Target, an anti-sigma factor antagonist from Agathobacter (possibly a single domain of it): MIENYIKEADRVTYLMPKEVDHHCAGQIIAELDALIEGCGVRKIVFDMKQTEFMDSSGIGVIIGRTKKLKYFNDSSVSVCNMSDRVDKLLKCAGIYTIVHKL

Starting design, an 88-residue minibinder: SDDEDVAPGYFSRRVERLARRHAAELMPELRRVAATGGKAEVFRAAERLGERIIDRIEREGERLTPDQREVAIDIAAARLLLRLLEEN

The two are predicted to dock like this:
């Protein structure tokens, strides 16, 4: 069974799917919350290398995990490997005001 | 459509439908902020309006757990931001 993330100490790099939408957002939230609450994860990198589309549910995942982690010291949320389309979407939606673009 | 798009275990079809309706109703307020504010101000306004949307849904009889409420607010804010983008 291949997991959707690589964990290194308190950091998780999560491989976001091709379409980050209503169908998958709940599973992503459940996995990340378990890592934050149960495994002490404080740094999340959303890897967008295969992502071609995001809707409000997908953007909500990013917003929500950023807000959750701000409760902790020395926390961060980053995104990487965005296509031009996803990069423009995140920029225009204001996401880069709350997460680090790598 | 609506029935096929409901994710198991997070939100009912009614919650999703109400969230879309209230987002549409609050867009004029977000547009006003966007007319004079930068991206950070628009983002914070979308978060406040997202919370207002969920407050309205709860006053209309929906019961959300605290975790569901947090997720719903985030998704509502994202919906407002995407609607604003689609208009530009």
């Amino acid at each position: 069974m291949i997991e959707n993330y690589i964990k290194e100490a308190d950091r998780v790099t999560y491989l976001m799917p091709k379409e980050v939408d209503h169908h998958c957002a709940g599973q992503i939230i459940a996995e990340l919350d378990a890592l934050i609450e149960g495994c002490g994860v404080r740094k999340i990198v959303f890897d967008m290398k295969q992502t071609e589309f995001m809707d409000s549910s997908g953007i909500g995942v990013i917003i929500g995990r950023t807000k959750k982690l701000k409760y902790f010291n020395d926390s961060s949320v980053s995104v990487c490997n965005m296509s031009d389309r996803v990069d423009k979407l995140l920029k225009c939606a204001g996401i880069y005001t709350i997460v680090h673009k790598l | 459509s609506d029935d096929e798009d409901v994710a198991p275990g997070y939100f009912s079809r009614r919650v999703e439908r109400l969230a879309r309706r209230h987002a549409a109703e609050l867009m004029p307020e977000l547009r006003r902020v966007a007319a004079t504010g930068g991206k950070a101000e628009v983002f914070r306004a979308a978060e406040r309006l997202g919370e207002r949307i969920i407050d309205r849904i709860e006053r209309e009889g929906e019961r959300l757990t605290p975790d569901q409420r947090e997720v719903a607010i985030d998704i509502a804010a994202a919906r407002l931001l995407l609607r604003l983008l689609e208009e530009n």

The site was a mostly helical surface of the target, with small residues (Ser56, Ser57, Gly60, Gly64) alongside hydrophobic ones (Ile29, Ile59, Ile63, Leu89, Ile98). The starting design laid its third helix across this surface, with support from helix 2 and from Tyr10 in a loop. Everything said here about structures and binding came from computational predictions, not measurements. Each candidate was built from and compared with the baseline, the best design up to that point.

## Candidate 1: I75L

Binder Ile75, in helix 3, rested against target Ser56 and Ser57. With leucine there, the design was predicted to bind worse, and the model could not place it reliably. Leucine differs only in where it branches, so shape may have mattered more than hydrophobicity.

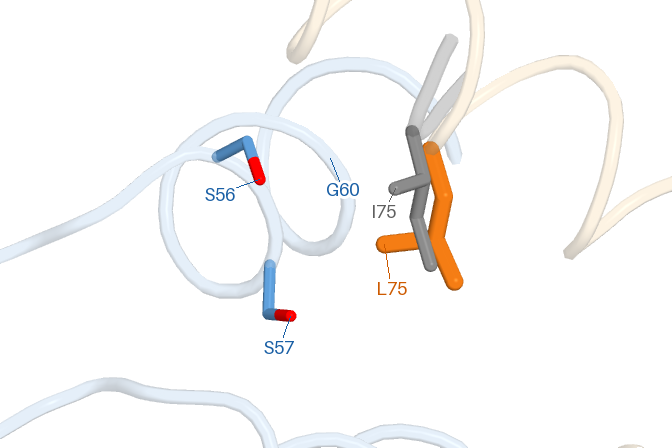
I75L with target Ser56, Ser57 and Gly60, showing the old side chain in gray, the new one in orange and target residues in blue. In every panel, a dashed line is a polar contact in that particular model; only those that persist from model to model count as bonds in the text.

## Candidate 2: L81V

This change shortened Leu81, a helix 3 residue that lay against target Ala93. Computed binding went down, and the binder's position became uncertain. Valine has less reach and suits a helix less well than leucine, either of which could have contributed.

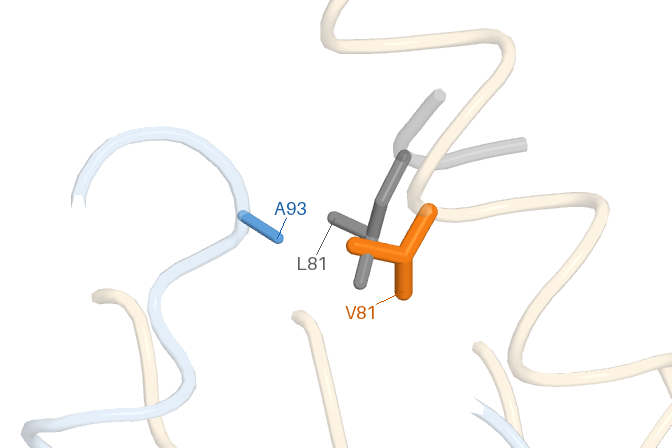
L81V beside target Ala93.

## Candidate 3: A78N

Asparagine replaced Ala78, which sat in helix 3 against target Ser56 and Ile59. The calculation disfavored the change and gave no dependable complex. A larger, polar group probably fitted poorly in a space that had held only a methyl.

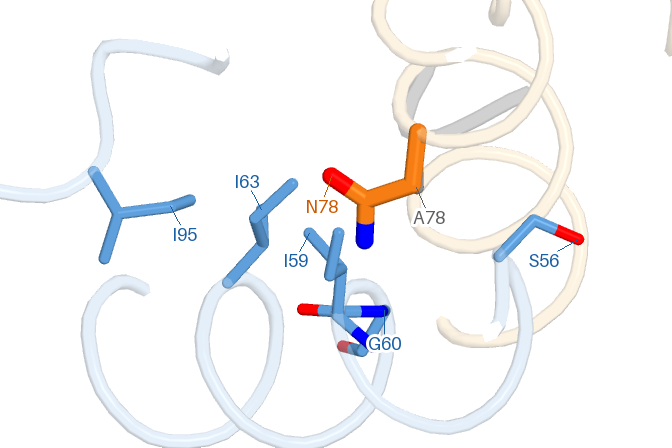
A78N laid onto the baseline's pose, with target Ser56, Ile59, Gly60, Ile63 and Ile95.

## Candidate 4: I75S

Binder Ile75, next to target Ser56 and Ser57, became a small, polar serine. Computed binding stayed about the same, and the baseline was kept. The serine only grazed those two residues and target Gly60, suggesting that isoleucine's hydrophobic bulk had added little on this polar patch.

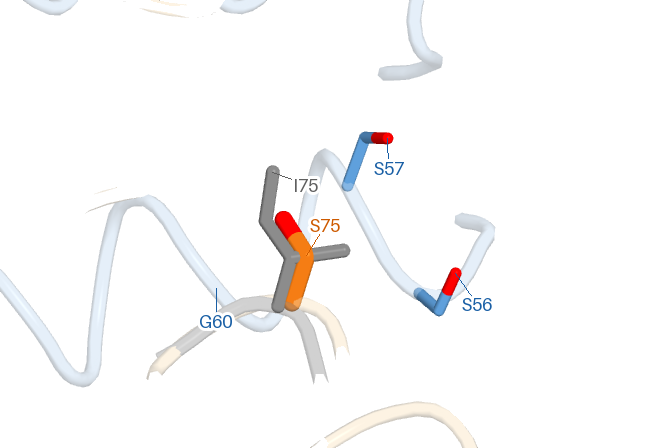
I75S with target Ser56, Ser57 and Gly60.

## Candidate 5: K39G

This change removed the side chain of Lys39 in helix 2, which had brushed target Lys91, Cys92 and Thr97. The candidate was less likely to bind, by the model, and had no reliable placement. Since the original contacts were light, glycine's tendency to loosen a helix was a plausible cause.

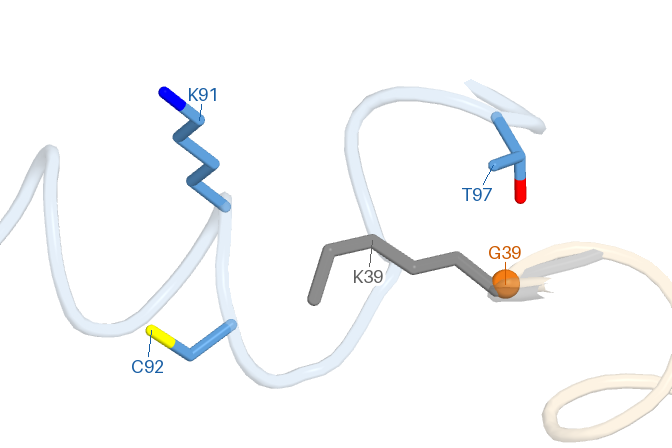
K39G laid onto the baseline's pose, with target Lys91, Cys92 and Thr97.

## Candidate 6: L81R

A long, charged arginine took the place of binder Leu81, opposite target Ala93. The design was predicted to bind worse. No clear binding arrangement emerged, perhaps because a charge was hard to accommodate against a small nonpolar residue.

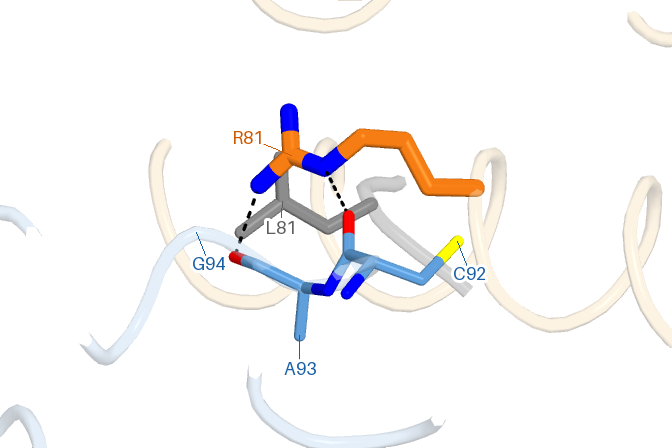
L81R near target Cys92, Ala93 and Gly94.

## Candidate 7: E70V

Glu70 in helix 3, which made no consistent contact with the target, became valine. Computed binding fell, and the complex was poorly defined. The contacts did not explain this, though valine may have made the helix less stable.

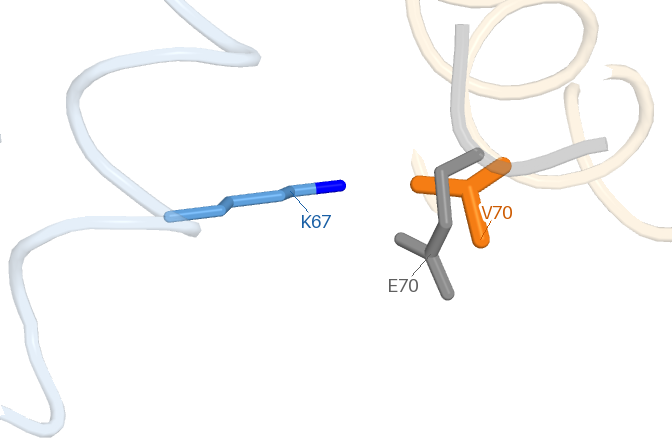
E70V with target Lys67.

## Candidate 8: L82A

Leu82 in helix 3 touched target Asp55, Ser56, Ile59 and Leu89. Trimming it to alanine was disfavored by the calculation, which could no longer position the binder with confidence. A methyl group was probably too small to span that patch.

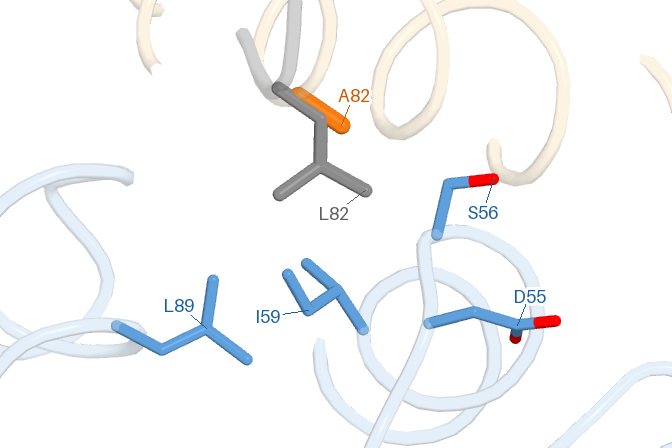
L82A with target Asp55, Ser56, Ile59 and Leu89.

## Candidate 9: F43I

Isoleucine replaced Phe43, whose ring reached from helix 2 to target Ile63 and Ile98. By the model, this candidate was less likely to bind, and its placement was unclear. Hydrophobicity alone seemed insufficient without the ring's length and flat face.

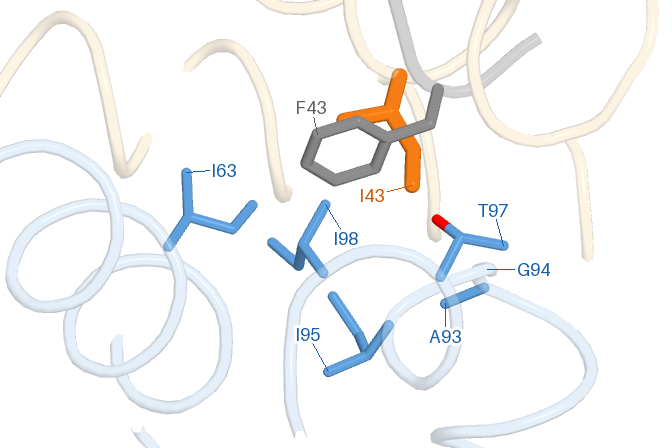
F43I among target Ile63, Ala93, Gly94, Ile95, Thr97 and Ile98.

## Candidate 10: E47W

Glu47 in helix 2, in light contact with target Ile63 and Lys67, became tryptophan. Computed binding dropped, so the starting design remained the baseline. There was no trustworthy complex to inspect, but the bulky ring may have crowded the interface, and any charge attraction to the target lysine would have been lost.

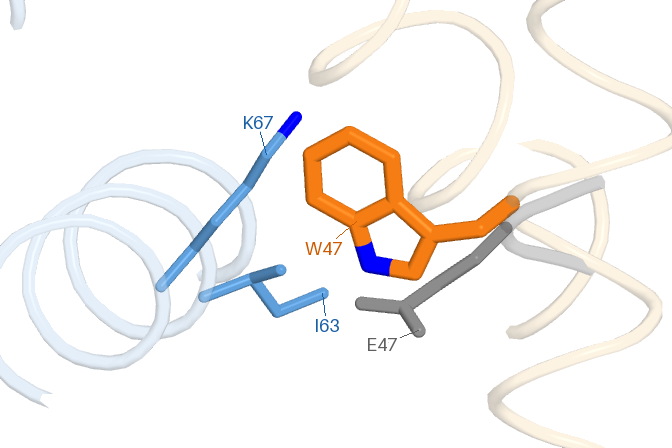
E47W beside target Ile63 and Lys67.

## Candidate 11: V71N

Polar asparagine replaced Val71, which sat in helix 3 against target Ile29. The design was predicted to bind far better and became the baseline.

Asn71 kept the contact with target Ile29 and added a hydrogen bond to target Arg65. Elsewhere, binder Ala7 met target Gly26, and binder Tyr10 gained both packing and a hydrogen bond with target His22. An amide can accept a hydrogen bond from arginine, as valine cannot, and this may have settled the binder so that its loop also engaged more fully.

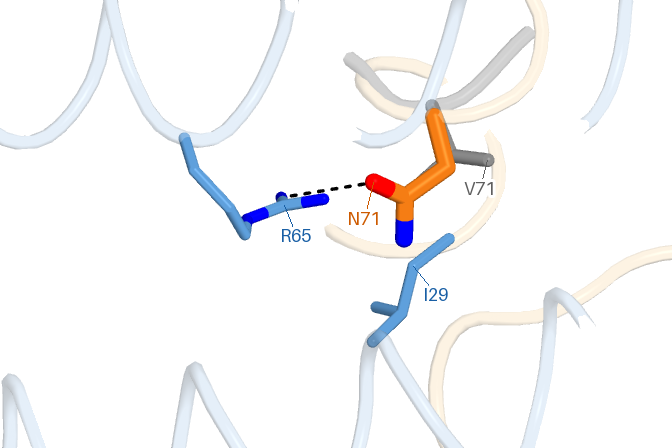
V71N with target Ile29 and Arg65.

## Candidate 12: F43Y

This change added a hydroxyl to binder Phe43, the ring against target Ile63 and Ile98. The calculation showed no clear preference, so phenylalanine stayed. Tyrosine held both contacts, while binder Lys39 and Ala40 gained contacts with target Gly94 and Thr97, respectively. The shared aromatic ring appeared to be what counted.

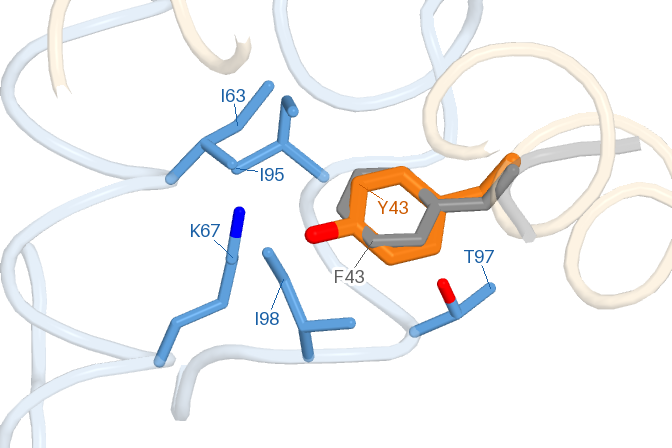
F43Y with target Ile63, Lys67, Ile95, Thr97 and Ile98.

## Candidate 13: L82R

In this baseline, binder Leu82 lay against target Asp55, Ser56 and Ile59. With arginine in its place, computed binding went down. The arginine still touched target Asp55 and hydrogen-bonded to the backbone of target Met54, but it lost the other two contacts. The new bond apparently did not make up for leucine's packing.

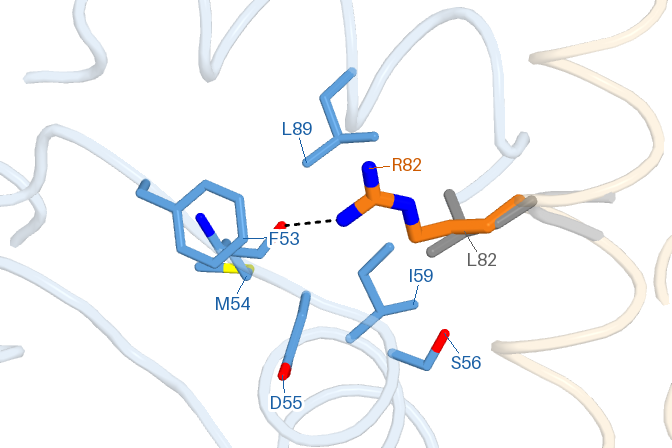
L82R among target Phe53, Met54, Asp55, Ser56, Ile59 and Leu89.

## Candidate 14: L82V

Valine replaced the same binder leucine over target Asp55, Ser56 and Ile59. The model rated this candidate less likely to bind. Only the contact with target Ser56 remained, suggesting that the position needed reach as well as nonpolar character.

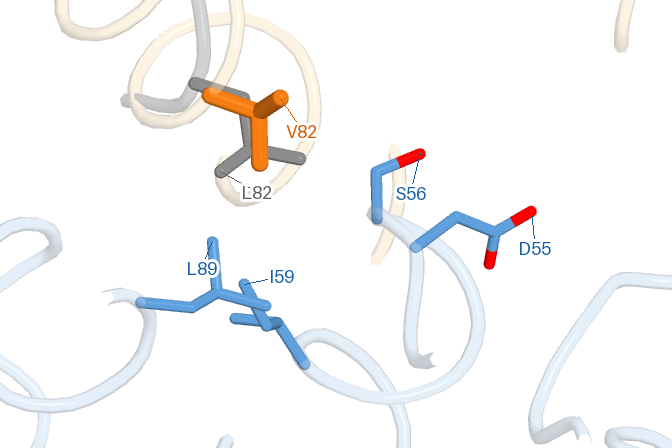
L82V with target Asp55, Ser56, Ile59 and Leu89.

## Candidate 15: L81S

Binder Leu81, which only skimmed target Ala93 in this baseline, became serine. The design was predicted to bind far worse.

Serine did sit against target Ala93, and binder Ala40 gained a contact with target Thr97. However, binder Glu16 lost target His22, and binder Leu85 lost target Ala93. The local contact did not explain so large a drop. Leucine may instead have supported the shape or placement of helix 3, which would also fit the valine and arginine results.

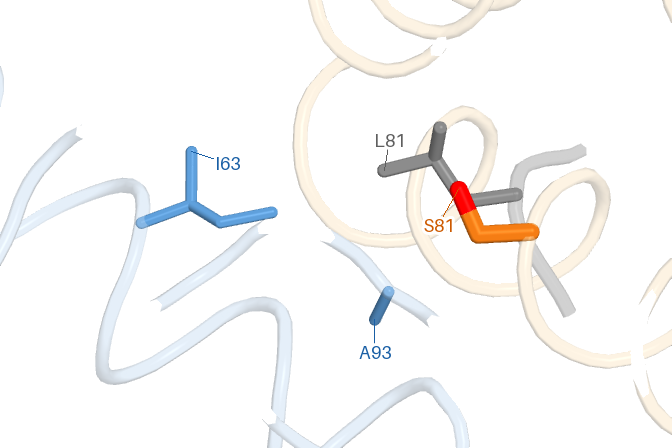
L81S with target Ile63 and Ala93.

## Candidate 16: L85V

Leu85, near the end of helix 3, touched target Cys92 and Ala93 and was shortened to valine. The calculation favored the change, which joined V71N in the baseline. Valine kept both contacts, and binder Lys39 gained one with target Gly94. The more compact side chain may have let this edge of the binder sit closer.

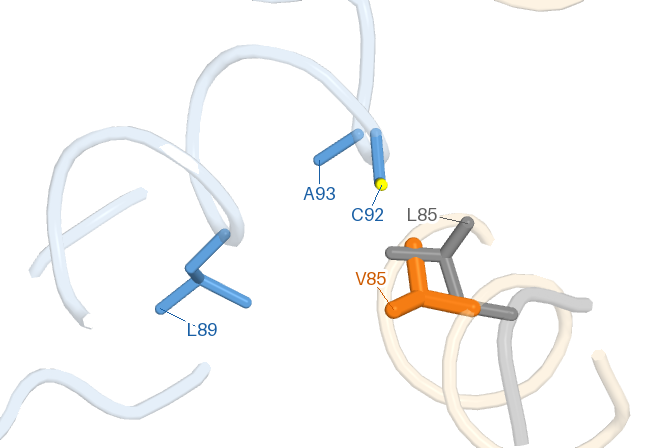
L85V near target Leu89, Cys92 and Ala93.

## Candidate 17: I75W

Tryptophan replaced binder Ile75, which now lay on target Ser56, Ser57 and Gly60. Computed binding went up, and the change was carried forward with V71N and L85V.

Trp75 no longer contacted target Gly60, but it covered both serines and hydrogen-bonded to target Ser57. Its broad ring and NH donor probably suited these small polar residues. Leucine and serine, tried on the starting design, had not offered that combination.

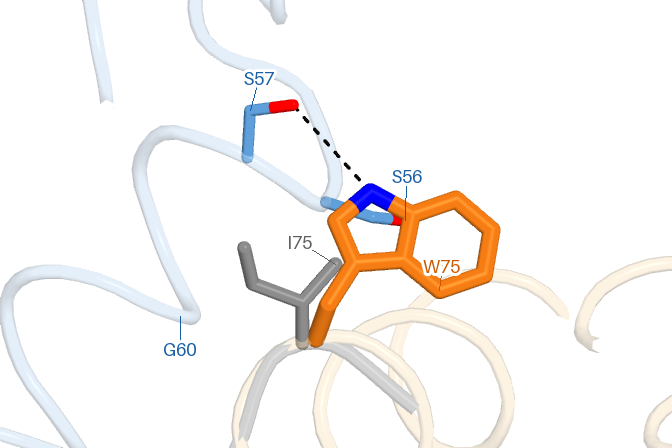
I75W with target Ser56, Ser57 and Gly60.

## Candidate 18: A40K

Ala40 in helix 2, which touched target Thr97, became lysine. The candidate was about as likely to bind as the baseline, by the model, and was not kept. Lysine made the same contact, and its charged tip may simply have pointed into solvent.

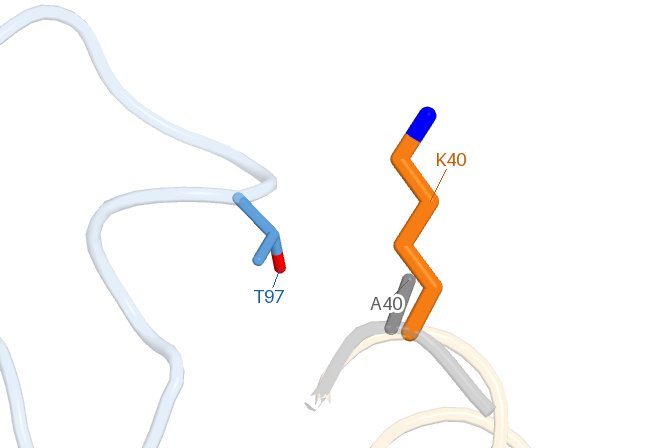
A40K beside target Thr97.

## Candidate 19: R79Y

Tyrosine replaced Arg79, a helix 3 residue in glancing contact with target Ser56. Computed binding was essentially unchanged, so arginine stayed. The ring sat more fully against that serine, and hydrogen bonds appeared from binder Tyr10 to target Ser57 and from binder Arg13 to target His23. The contacts did not explain why these additions brought no clear gain.

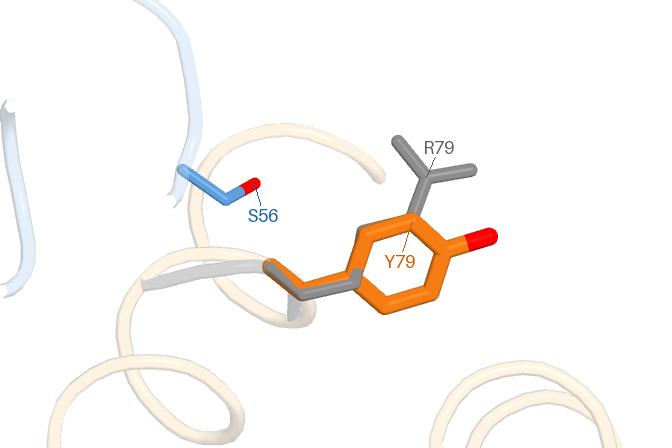
R79Y beside target Ser56.

## The best design

Candidate 17, carrying V71N, I75W and L85V, was the best overall. It had a confidently modelled interface and was predicted to bind far better than the starting design.

Its sequence: SDDEDVAPGYFSRRVERLARRHAAELMPELRRVAATGGKAEVFRAAERLGERIIDRIEREGERLTPDQRENAIDWAAARLLLRLVEEN

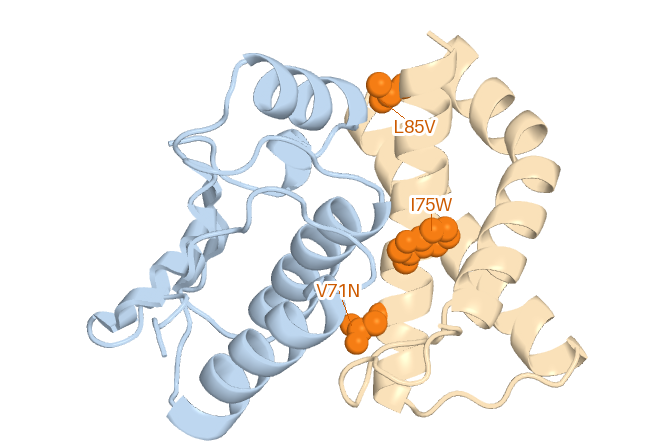
The whole final complex, with the target in pale blue, the binder in pale orange and the side chains that differ from the start as orange spheres.

## What the predictions favored for this target

Binder helix 3 carried most of the interface. The predictions favored side chains that combined packing with a hydrogen bond at two positions: Asn71 against target Ile29 and Arg65, and Trp75 over target Ser56 and Ser57. Between them, binder Asp74 lay on target Gly60, Ile63 and Gly64 and formed a salt bridge with target Lys67, though it was never varied.

Further along the helix, the model preferred small alanine at 78, leucine at 81 and 82, and compact valine at 85. Leu81 mattered despite little direct contact. In helix 2, position 43 did best with an aromatic ring against target Ile63 and Ile98. Binder Ala7, Tyr10, Arg13 and Glu16, also never varied, covered the target stretch from His22 to Ile29. Binder position 40 tolerated lysine, and 79 tolerated tyrosine.

The predictions argued against a larger polar residue at binder position 78, shorter or positively charged residues at 81 and 82, leucine at 75, and loss of the ring at 43. They also disfavored K39G, E47W and E70V, so charged binder residues with little target contact were not necessarily free to change.